# Replacements in an antibody Fv against a bacterial DUF2969 protein

The target is a bacterial DUF2969 domain-containing protein: MSKKNKDIEVRVEEEKAQYNGANVLMNKLFIGKKEIGRVIPQNDKKFIIEIDGKQEGTAKNLDEAFETIIRQWNLSE

The starting Fv, numbered sequentially along each chain: VH: QVQLQESGAGLVKPSETLSLTCGVAGGSNVIPKWSWIRQPPGKGLEWIGEISNFRTANYNPSLKSRVTISVDTSKSQFSLKLSSVTAADTAVYYCARKVRLNLRPWVMDYWGQGTLVTVSS VL: DIQMTQSPSILSASVGDRVTITCRASQSIGTDLAWYQQKPGKAPTLVIYDASSLASGVPSRFSGTESGTEFTLTISSLQPDDFATYYCQQSKSYTRTFGQGTKLEIK

In silico complex, binder last:
Amino acid sequence: MSKKNKDIEVRVEEEKAQYNGANVLMNKLFIGKKEIGRVIPQNDKKFIIEIDGKQEGTAKNLDEAFETIIRQWNLSE
Amino acid sequence: QVQLQESGAGLVKPSETLSLTCGVAGGSNVIPKWSWIRQPPGKGLEWIGEISNFRTANYNPSLKSRVTISVDTSKSQFSLKLSSVTAADTAVYYCARKVRLNLRPWVMDYWGQGTLVTVSS
Amino acid sequence: DIQMTQSPSILSASVGDRVTITCRASQSIGTDLAWYQQKPGKAPTLVIYDASSLASGVPSRFSGTESGTEFTLTISSLQPDDFATYYCQQSKSYTRTFGQGTKLEIK
Repeated sequence: MSKKNKDIEVRVEEEKAQYNGANVLMNKLFIGKKEIGRVIPQNDKKFIIEIDGKQEGTAKNLDEAFETIIRQWNLSE
Repeated sequence: QVQLQESGAGLVKPSETLSLTCGVAGGSNVIPKWSWIRQPPGKGLEWIGEISNFRTANYNPSLKSRVTISVDTSKSQFSLKLSSVTAADTAVYYCARKVRLNLRPWVMDYWGQGTLVTVSS
Repeated sequence: DIQMTQSPSILSASVGDRVTITCRASQSIGTDLAWYQQKPGKAPTLVIYDASSLASGVPSRFSGTESGTEFTLTISSLQPDDFATYYCQQSKSYTRTFGQGTKLEIK
């Protein structure tokens, strides 16, 4: 059941991390204190999307990855 | 609040390149896009294109071959270049911030004042 | 691309009138539609987003509705400040298509 609240904003945090043995600059998306998804770059044209610890697919750029996370959140809330 | 301001030459000769910069002050929205829109005198609005902070650009297909939009996040600026201009490119040029209000569909919630660019010999 | 057709092109009305401006999309766009107001010599300002949501600071006499591919902006009691040109814009595609505009003039 999806809900849409007034004054919702998504905050993005960058974090250096290791993913499959490589150093990456991960982007984490938050609403308040809740992480709603993260993006793990593989190269300049492939970005892994994780939601609730599960890989939900890939995107060709950061903008597409962020939009996928926001759409999934809107559908689940 | 967010303020946007266009700057650049108001007169451009035919066949040359129109070049504008938009300065951005304020704002805390999470994932903005930066847009250029134009309006010929007495006519409607025409979307030119947009760019994200991650340099993903999308352009109006009718202008795509002549348009480049760039962003410099360290200077809080984005720019428009339109090559090979003619009299048909005379218009008021606006910059605008594009966002999802409350995670709803994209809108342009803040606009610059606009700047007239005249293409004339 | 998605075509937006606005009607009427010009609307003459008096203060106090109820007025309706219509946009029709050439294909389904869900609620991905916004309305903008533009006064002469000024930049457009956002009136409605998400087809029917009122932007901050916009008077409650403005409302938006949708039915299929037809979108309507209504002003329930026209005020002097409301005489302007109104544009709809779809945001379903990233190419951002504006309607051609409706000029709302004083009668």

Every structure and binding outcome here is predicted from a model of the interface, not measured.

1. Does VH F54N, in CDR-H2, improve predicted binding, or is it a liability? Result: It is a severe liability. VH Phe54 rests against Leu62 and Phe66 on a target helix, and with asparagine the model finds no reliable placement for the Fv. A small polar amide is probably a poor cover for this hydrophobic patch.

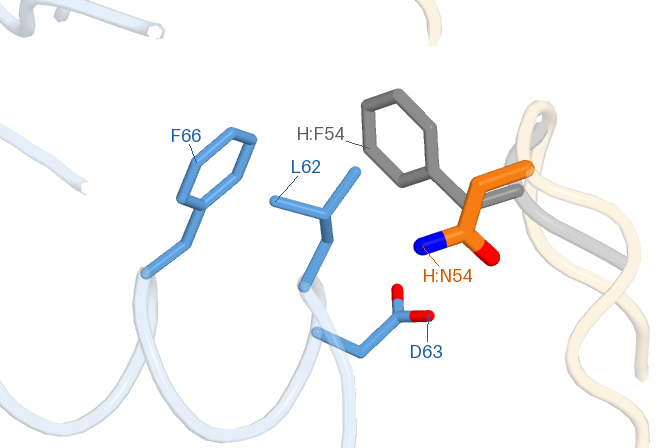
VH F54N overlaid on the earlier pose, with the old side chain gray, the new one orange, and target Leu62, Asp63 and Phe66 blue. Each close-up shows one of several predicted models, with close polar atoms joined by dashes; the text counts only contacts that most of the models share.

2. Is VH K33N, in CDR-H1, harmful or helpful? Result: Very harmful, by prediction. VH Lys33 has no lasting contact with the target, yet its replacement leaves the binding mode uncertain. The contacts do not explain the loss.

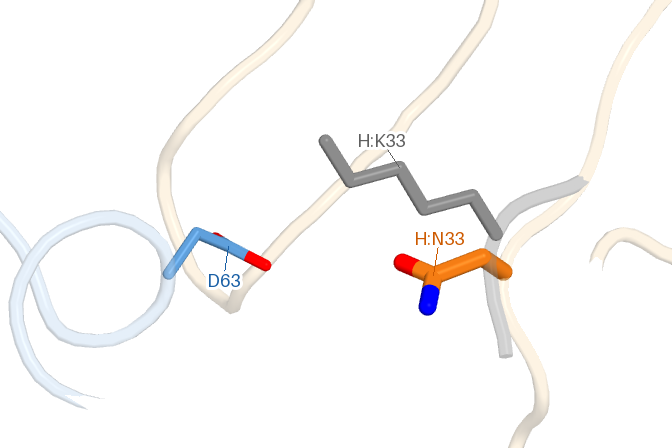
VH K33N overlaid on the earlier pose, with target Asp63.

3. Is VH R100L, in CDR-H3, tolerated without loss of predicted affinity? Result: No, much of it is lost. VH Arg100 forms a salt bridge with target Glu67, whereas the leucine variant yields no convincing complex. Leucine cannot pair with a carboxylate, which is the likely cause.

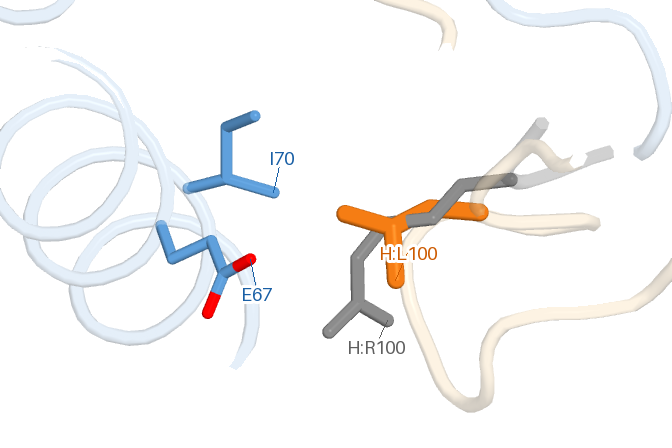
VH R100L, with target Glu67 and Ile70.

4. After VH S52N, in CDR-H2, is the Fv expected to bind more or less avidly? Result: Far less avidly, it seems. VH Ser52 hydrogen-bonds to target Asp63, and the variant has no dependable pose. Asparagine can also make hydrogen bonds, so its greater size or different geometry may be the problem.

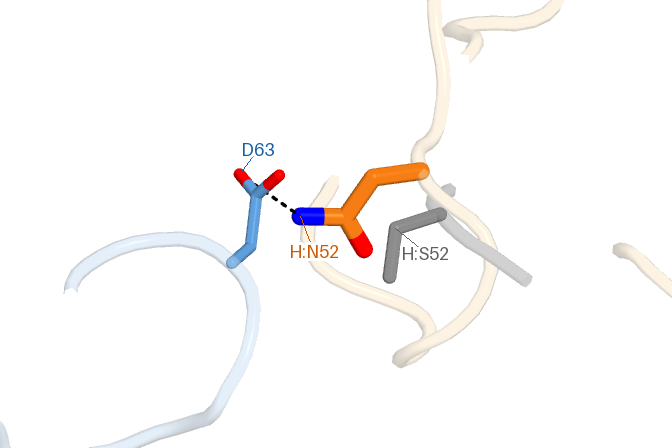
VH S52N, with target Asp63.

5. After VH R104L, in CDR-H3, does predicted binding go down? Result: Yes, sharply. VH Arg104 lies near target Lys4, and removing one of two neighboring positive charges might seem useful. Yet the leucine variant cannot be placed with confidence, a loss this contact does not account for.

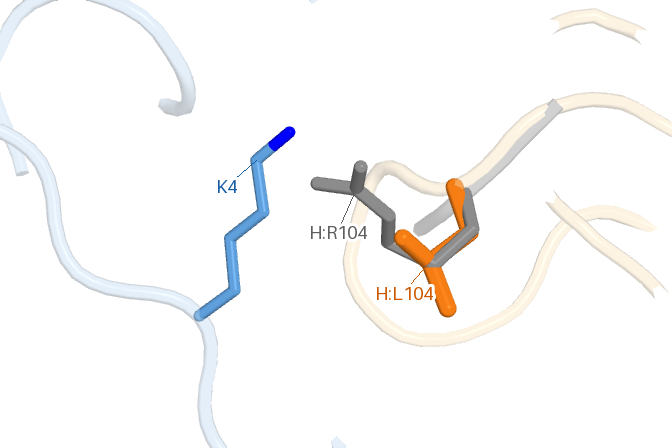
VH R104L overlaid on the earlier pose, with target Lys4.

6. Does VH L103W, in CDR-H3, improve modeled binding, or is it a liability? Result: It is a major liability. VH Leu103 nestles among target Ile8, Val10, Ile70 and Trp73, while its backbone hydrogen-bonds to Asn74. No trustworthy pose emerges with tryptophan, whose rigid indole is probably too large for this hydrophobic site. The starting Fv remains the best design so far.

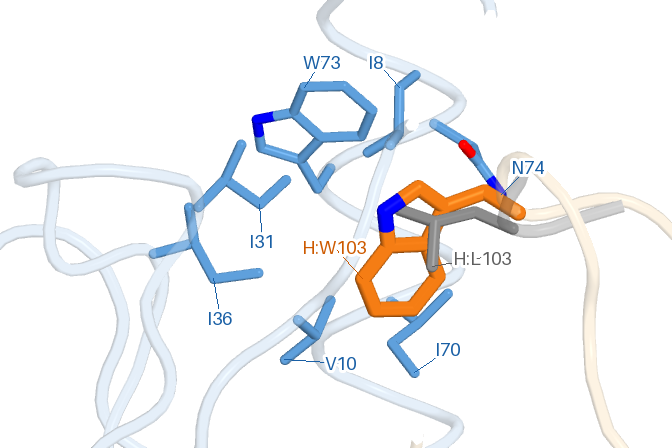
VH L103W overlaid on the earlier pose, with target residues including Ile8, Val10, Ile70, Trp73 and Asn74.

7. Is VH V30G, in CDR-H1, harmful or helpful? Result: Helpful, according to the prediction. VH Val30 leans against target Glu9, whereas Gly30 makes a backbone-to-backbone hydrogen bond with target Val10. Removing the branched side chain plausibly lets the loop bend or approach closely enough for the main chains to pair. V30G is carried forward.

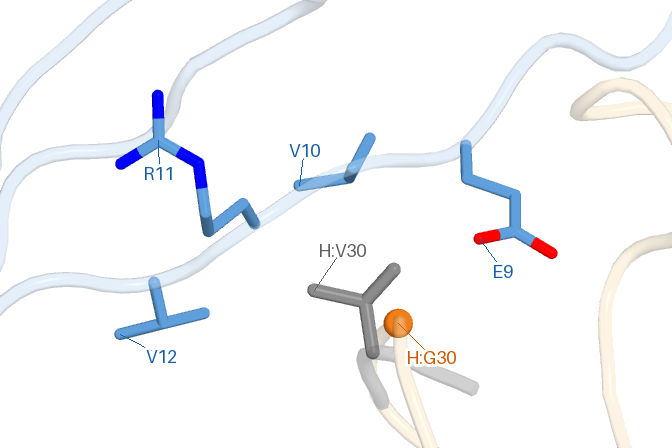
VH V30G, with target Glu9, Val10, Arg11 and Val12.

8. Is VH F54Y tolerated without loss of predicted affinity? Result: Yes, and it even improves. Tyrosine keeps the contacts of VH Phe54 with target Leu62 and Phe66 and also lies against Asp63. A ring bearing a hydroxyl seems to suit a hydrophobic patch with an acidic edge. The best design so far becomes VH V30G+F54Y.

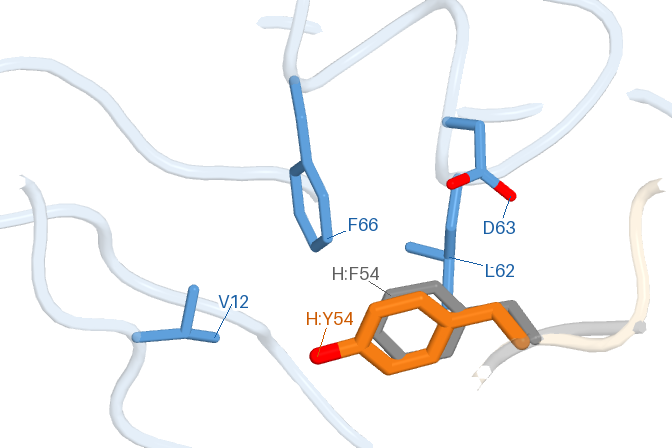
VH F54Y, with target Val12, Leu62, Asp63 and Phe66.

9. After VH N102I, in CDR-H3, is the Fv expected to bind more or less avidly? Result: Less avidly, it seems. VH Asn102 touches target Lys6 and hydrogen-bonds to the backbone of Asp7 and Ile8. Isoleucine bonds through its own backbone to target Asp7, Ile8 and Asn74, and settles against target Ile8, Val10, Ile31, Ile70 and Trp73. The whole pose shifts: VH Asn29 trades its contact with target Glu9 for a backbone bond with Val12, while Glu9 gains a salt bridge from VH Arg97 and contact with VH Val99. However, VH Gly30 loses its bond to target Val10, and VH Thr56 its packing against target Asp63. These losses may outweigh the new contacts, and VH Asn102 stays.

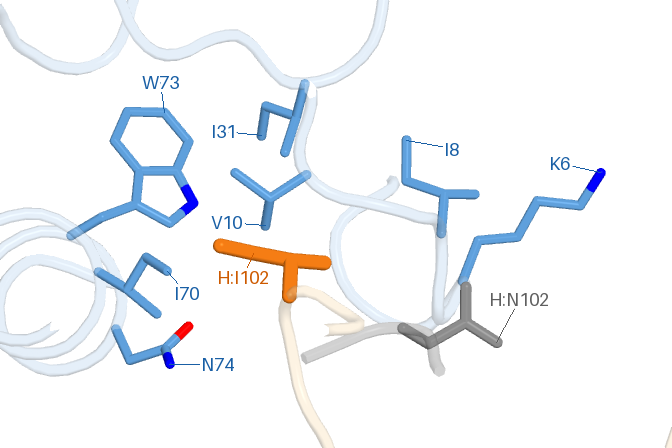
VH N102I, with the old binder overlaid on the new pose and target residues including Lys6, Ile8, Val10 and Trp73.

10. After VH R100L, now made on V30G+F54Y, does predicted binding go down? Result: Yes, steeply again. This time there is a pose to inspect, in which leucine meets target Ile70 in place of the arginine's salt bridge to Glu67. VH Lys33 takes up a bridge to Glu67 and VH Asn102 bonds to the backbone of target Lys6, while VH Asn29 stops packing against target Glu9. These substitutes apparently cannot make up for VH Arg100.

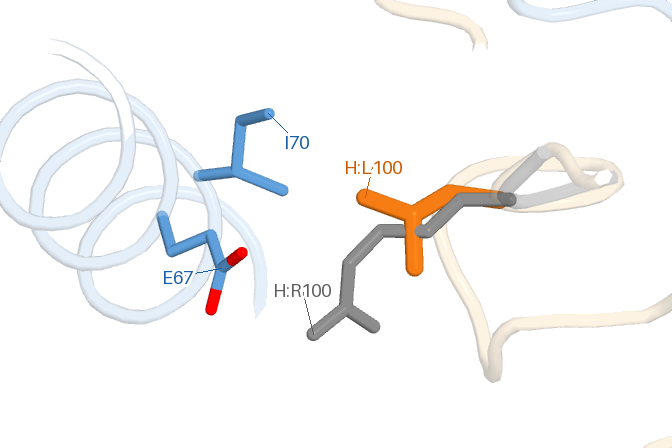
VH R100L in the V30G+F54Y design, with target Glu67 and Ile70.

11. Does VH R100G improve computed binding, or is it a liability? Result: It is a serious liability. Glycine removes the side chain that pairs with target Glu67, and the model settles on no clear arrangement. Since leucine and glycine both fare badly, the missing positive charge is the simplest shared explanation.

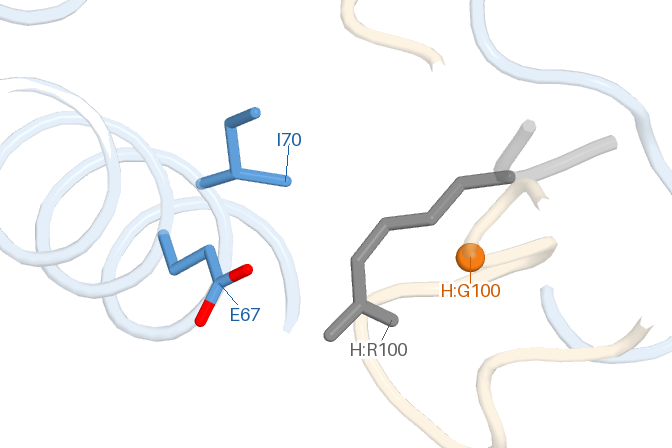
VH R100G, with target Glu67 and Ile70.

12. Is VH S52L harmful or helpful? Result: Strongly harmful, the model predicts. Leucine lacks the hydroxyl with which serine can bond to target Asp63, and the variant has no reliable fit. Together with step 4, this suggests that the position needs to be both small and polar.

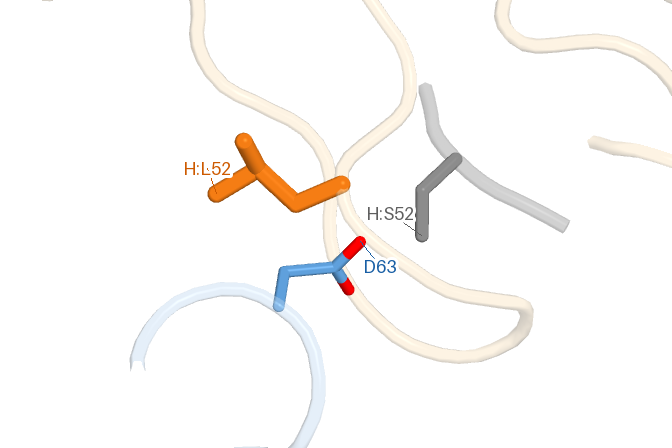
VH S52L overlaid on the earlier pose, with target Asp63.

13. Is VH Y54M tolerated without loss of predicted affinity? Result: No, the loss is large. VH Tyr54 covers target Leu62, Asp63 and Phe66, but with methionine the complex is poorly defined. Hydrophobicity alone seems insufficient, perhaps because a flexible chain cannot supply the flat face of a ring.

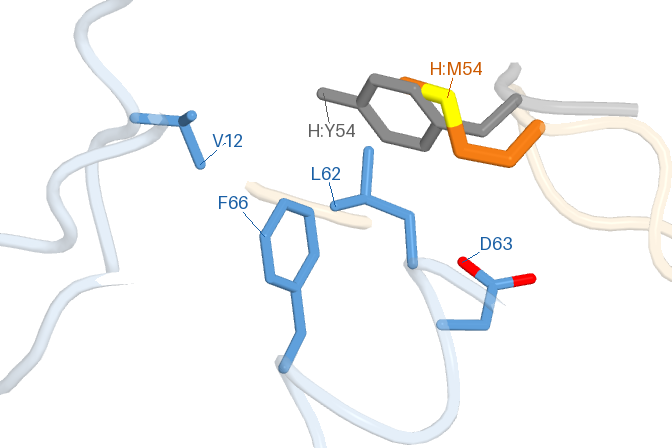
VH Y54M, with target Val12, Leu62, Asp63 and Phe66.

14. After VH T56H, in CDR-H2, is the Fv expected to bind more or less avidly? Result: Apparently neither; predicted binding is about the same. VH Thr56 both hydrogen-bonds to target Asp63 and sits against it. Histidine only grazes target Asn61 and Asp63, and VH Tyr54 loses its Asp63 contact too. These interactions therefore look dispensable here, which also cautions against crediting the gain in step 8 solely to Asp63. The best design so far keeps threonine.

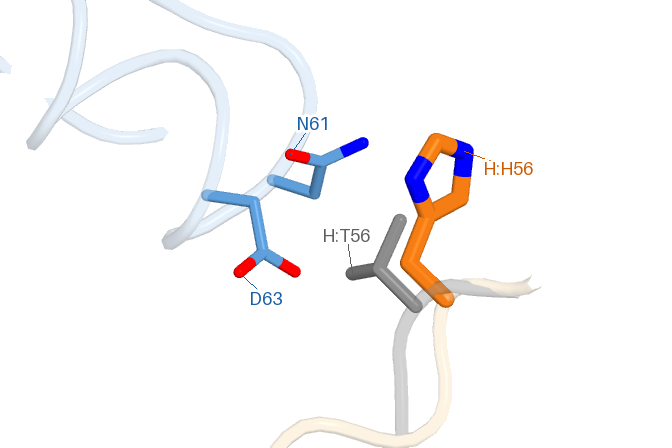
VH T56H, with target Asn61 and Asp63.

15. After VH Y54T, does predicted binding go down? Result: Yes, it goes down. Threonine still touches target Leu62 and makes a hydrogen bond to Asp63, but it gives up the tyrosine's contact with Phe66, and VH Thr56 no longer packs against Asp63. The new bond may explain why the loss is milder than with methionine, but it does not appear to replace the ring. VH Tyr54 stays.

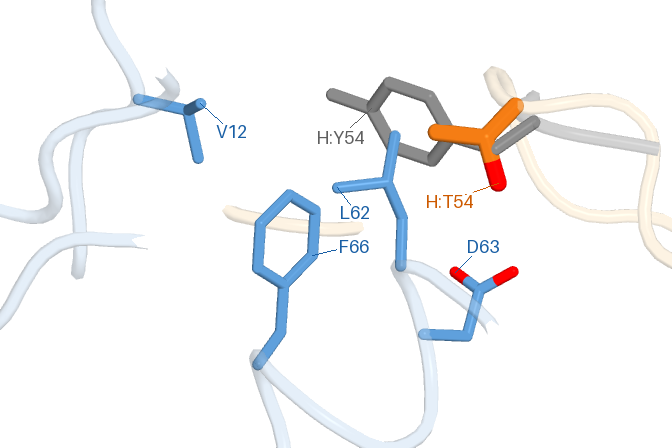
VH Y54T, with target Val12, Leu62, Asp63 and Phe66.

16. Does VH K98A, in CDR-H3, improve predicted binding, or is it a liability? Result: It improves predicted binding. Neither lysine nor alanine here touches the target consistently. Nearby, VH Arg100 now packs against its salt-bridge partner, target Glu67, while VH Asn102 loses contact with target Lys6. The benefit is presumably indirect, perhaps through the shape of the loop, though the contacts do not settle this. K98A is kept.

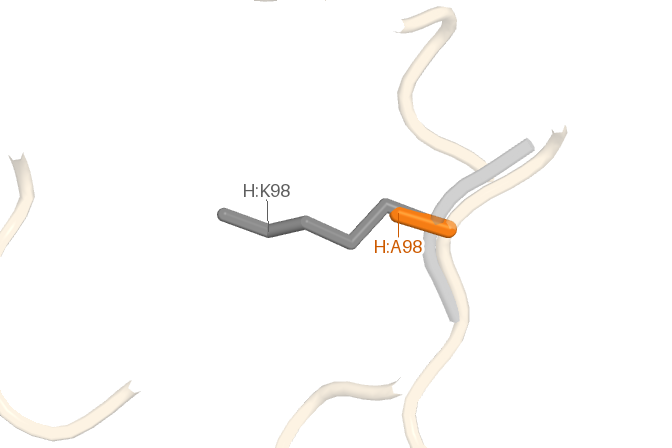
VH K98A, with no target residue close enough to draw.

The best design overall is VH V30G+F54Y+K98A with VL unchanged, and it is predicted to bind far better than the start: VH: QVQLQESGAGLVKPSETLSLTCGVAGGSNGIPKWSWIRQPPGKGLEWIGEISNYRTANYNPSLKSRVTISVDTSKSQFSLKLSSVTAADTAVYYCARAVRLNLRPWVMDYWGQGTLVTVSS VL: DIQMTQSPSILSASVGDRVTITCRASQSIGTDLAWYQQKPGKAPTLVIYDASSLASGVPSRFSGTESGTEFTLTISSLQPDDFATYYCQQSKSYTRTFGQGTKLEIK

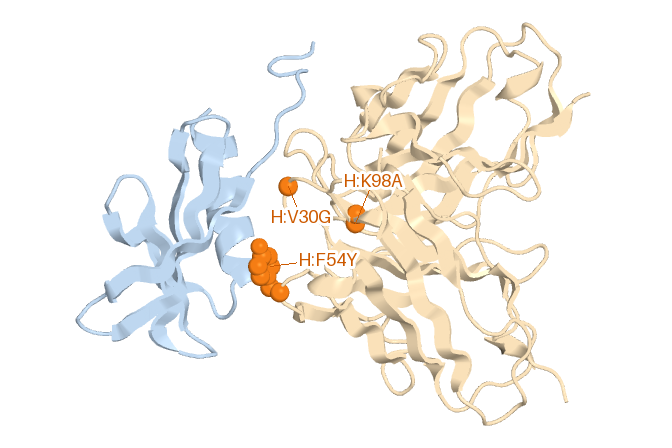
The final complex, with the target pale blue, the binder pale orange, and side chains that differ from the start as orange spheres.

Against this target, the predictions favor an interface carried by the VH loops. The target's hydrophobic surfaces call for an aromatic ring at VH 54, preferably tyrosine, over Leu62 and Phe66, and for leucine at VH 103 among target Ile8, Val10, Ile31 and Trp73. Its acidic helix face is best met by a small hydroxyl at VH 52 for Asp63 and arginine at VH 100 for Glu67, while VH 56 accepts threonine or histidine. Its exposed backbone favors glycine at VH 30, bonding to Val10, and asparagine at VH 102, bonding to Ile8. VH Asn29, Ile31 and Trp106 also touch the target, but no step tests them.

The predictions argue against losing the ring at VH 54, enlarging VH 52 or 103, neutralizing VH 100, or putting isoleucine at VH 102. Positions without an obvious favorable contact need individual judgment: alanine is favored over lysine at VH 98, yet VH Lys33 and Arg104 each fare far better than the one replacement tried.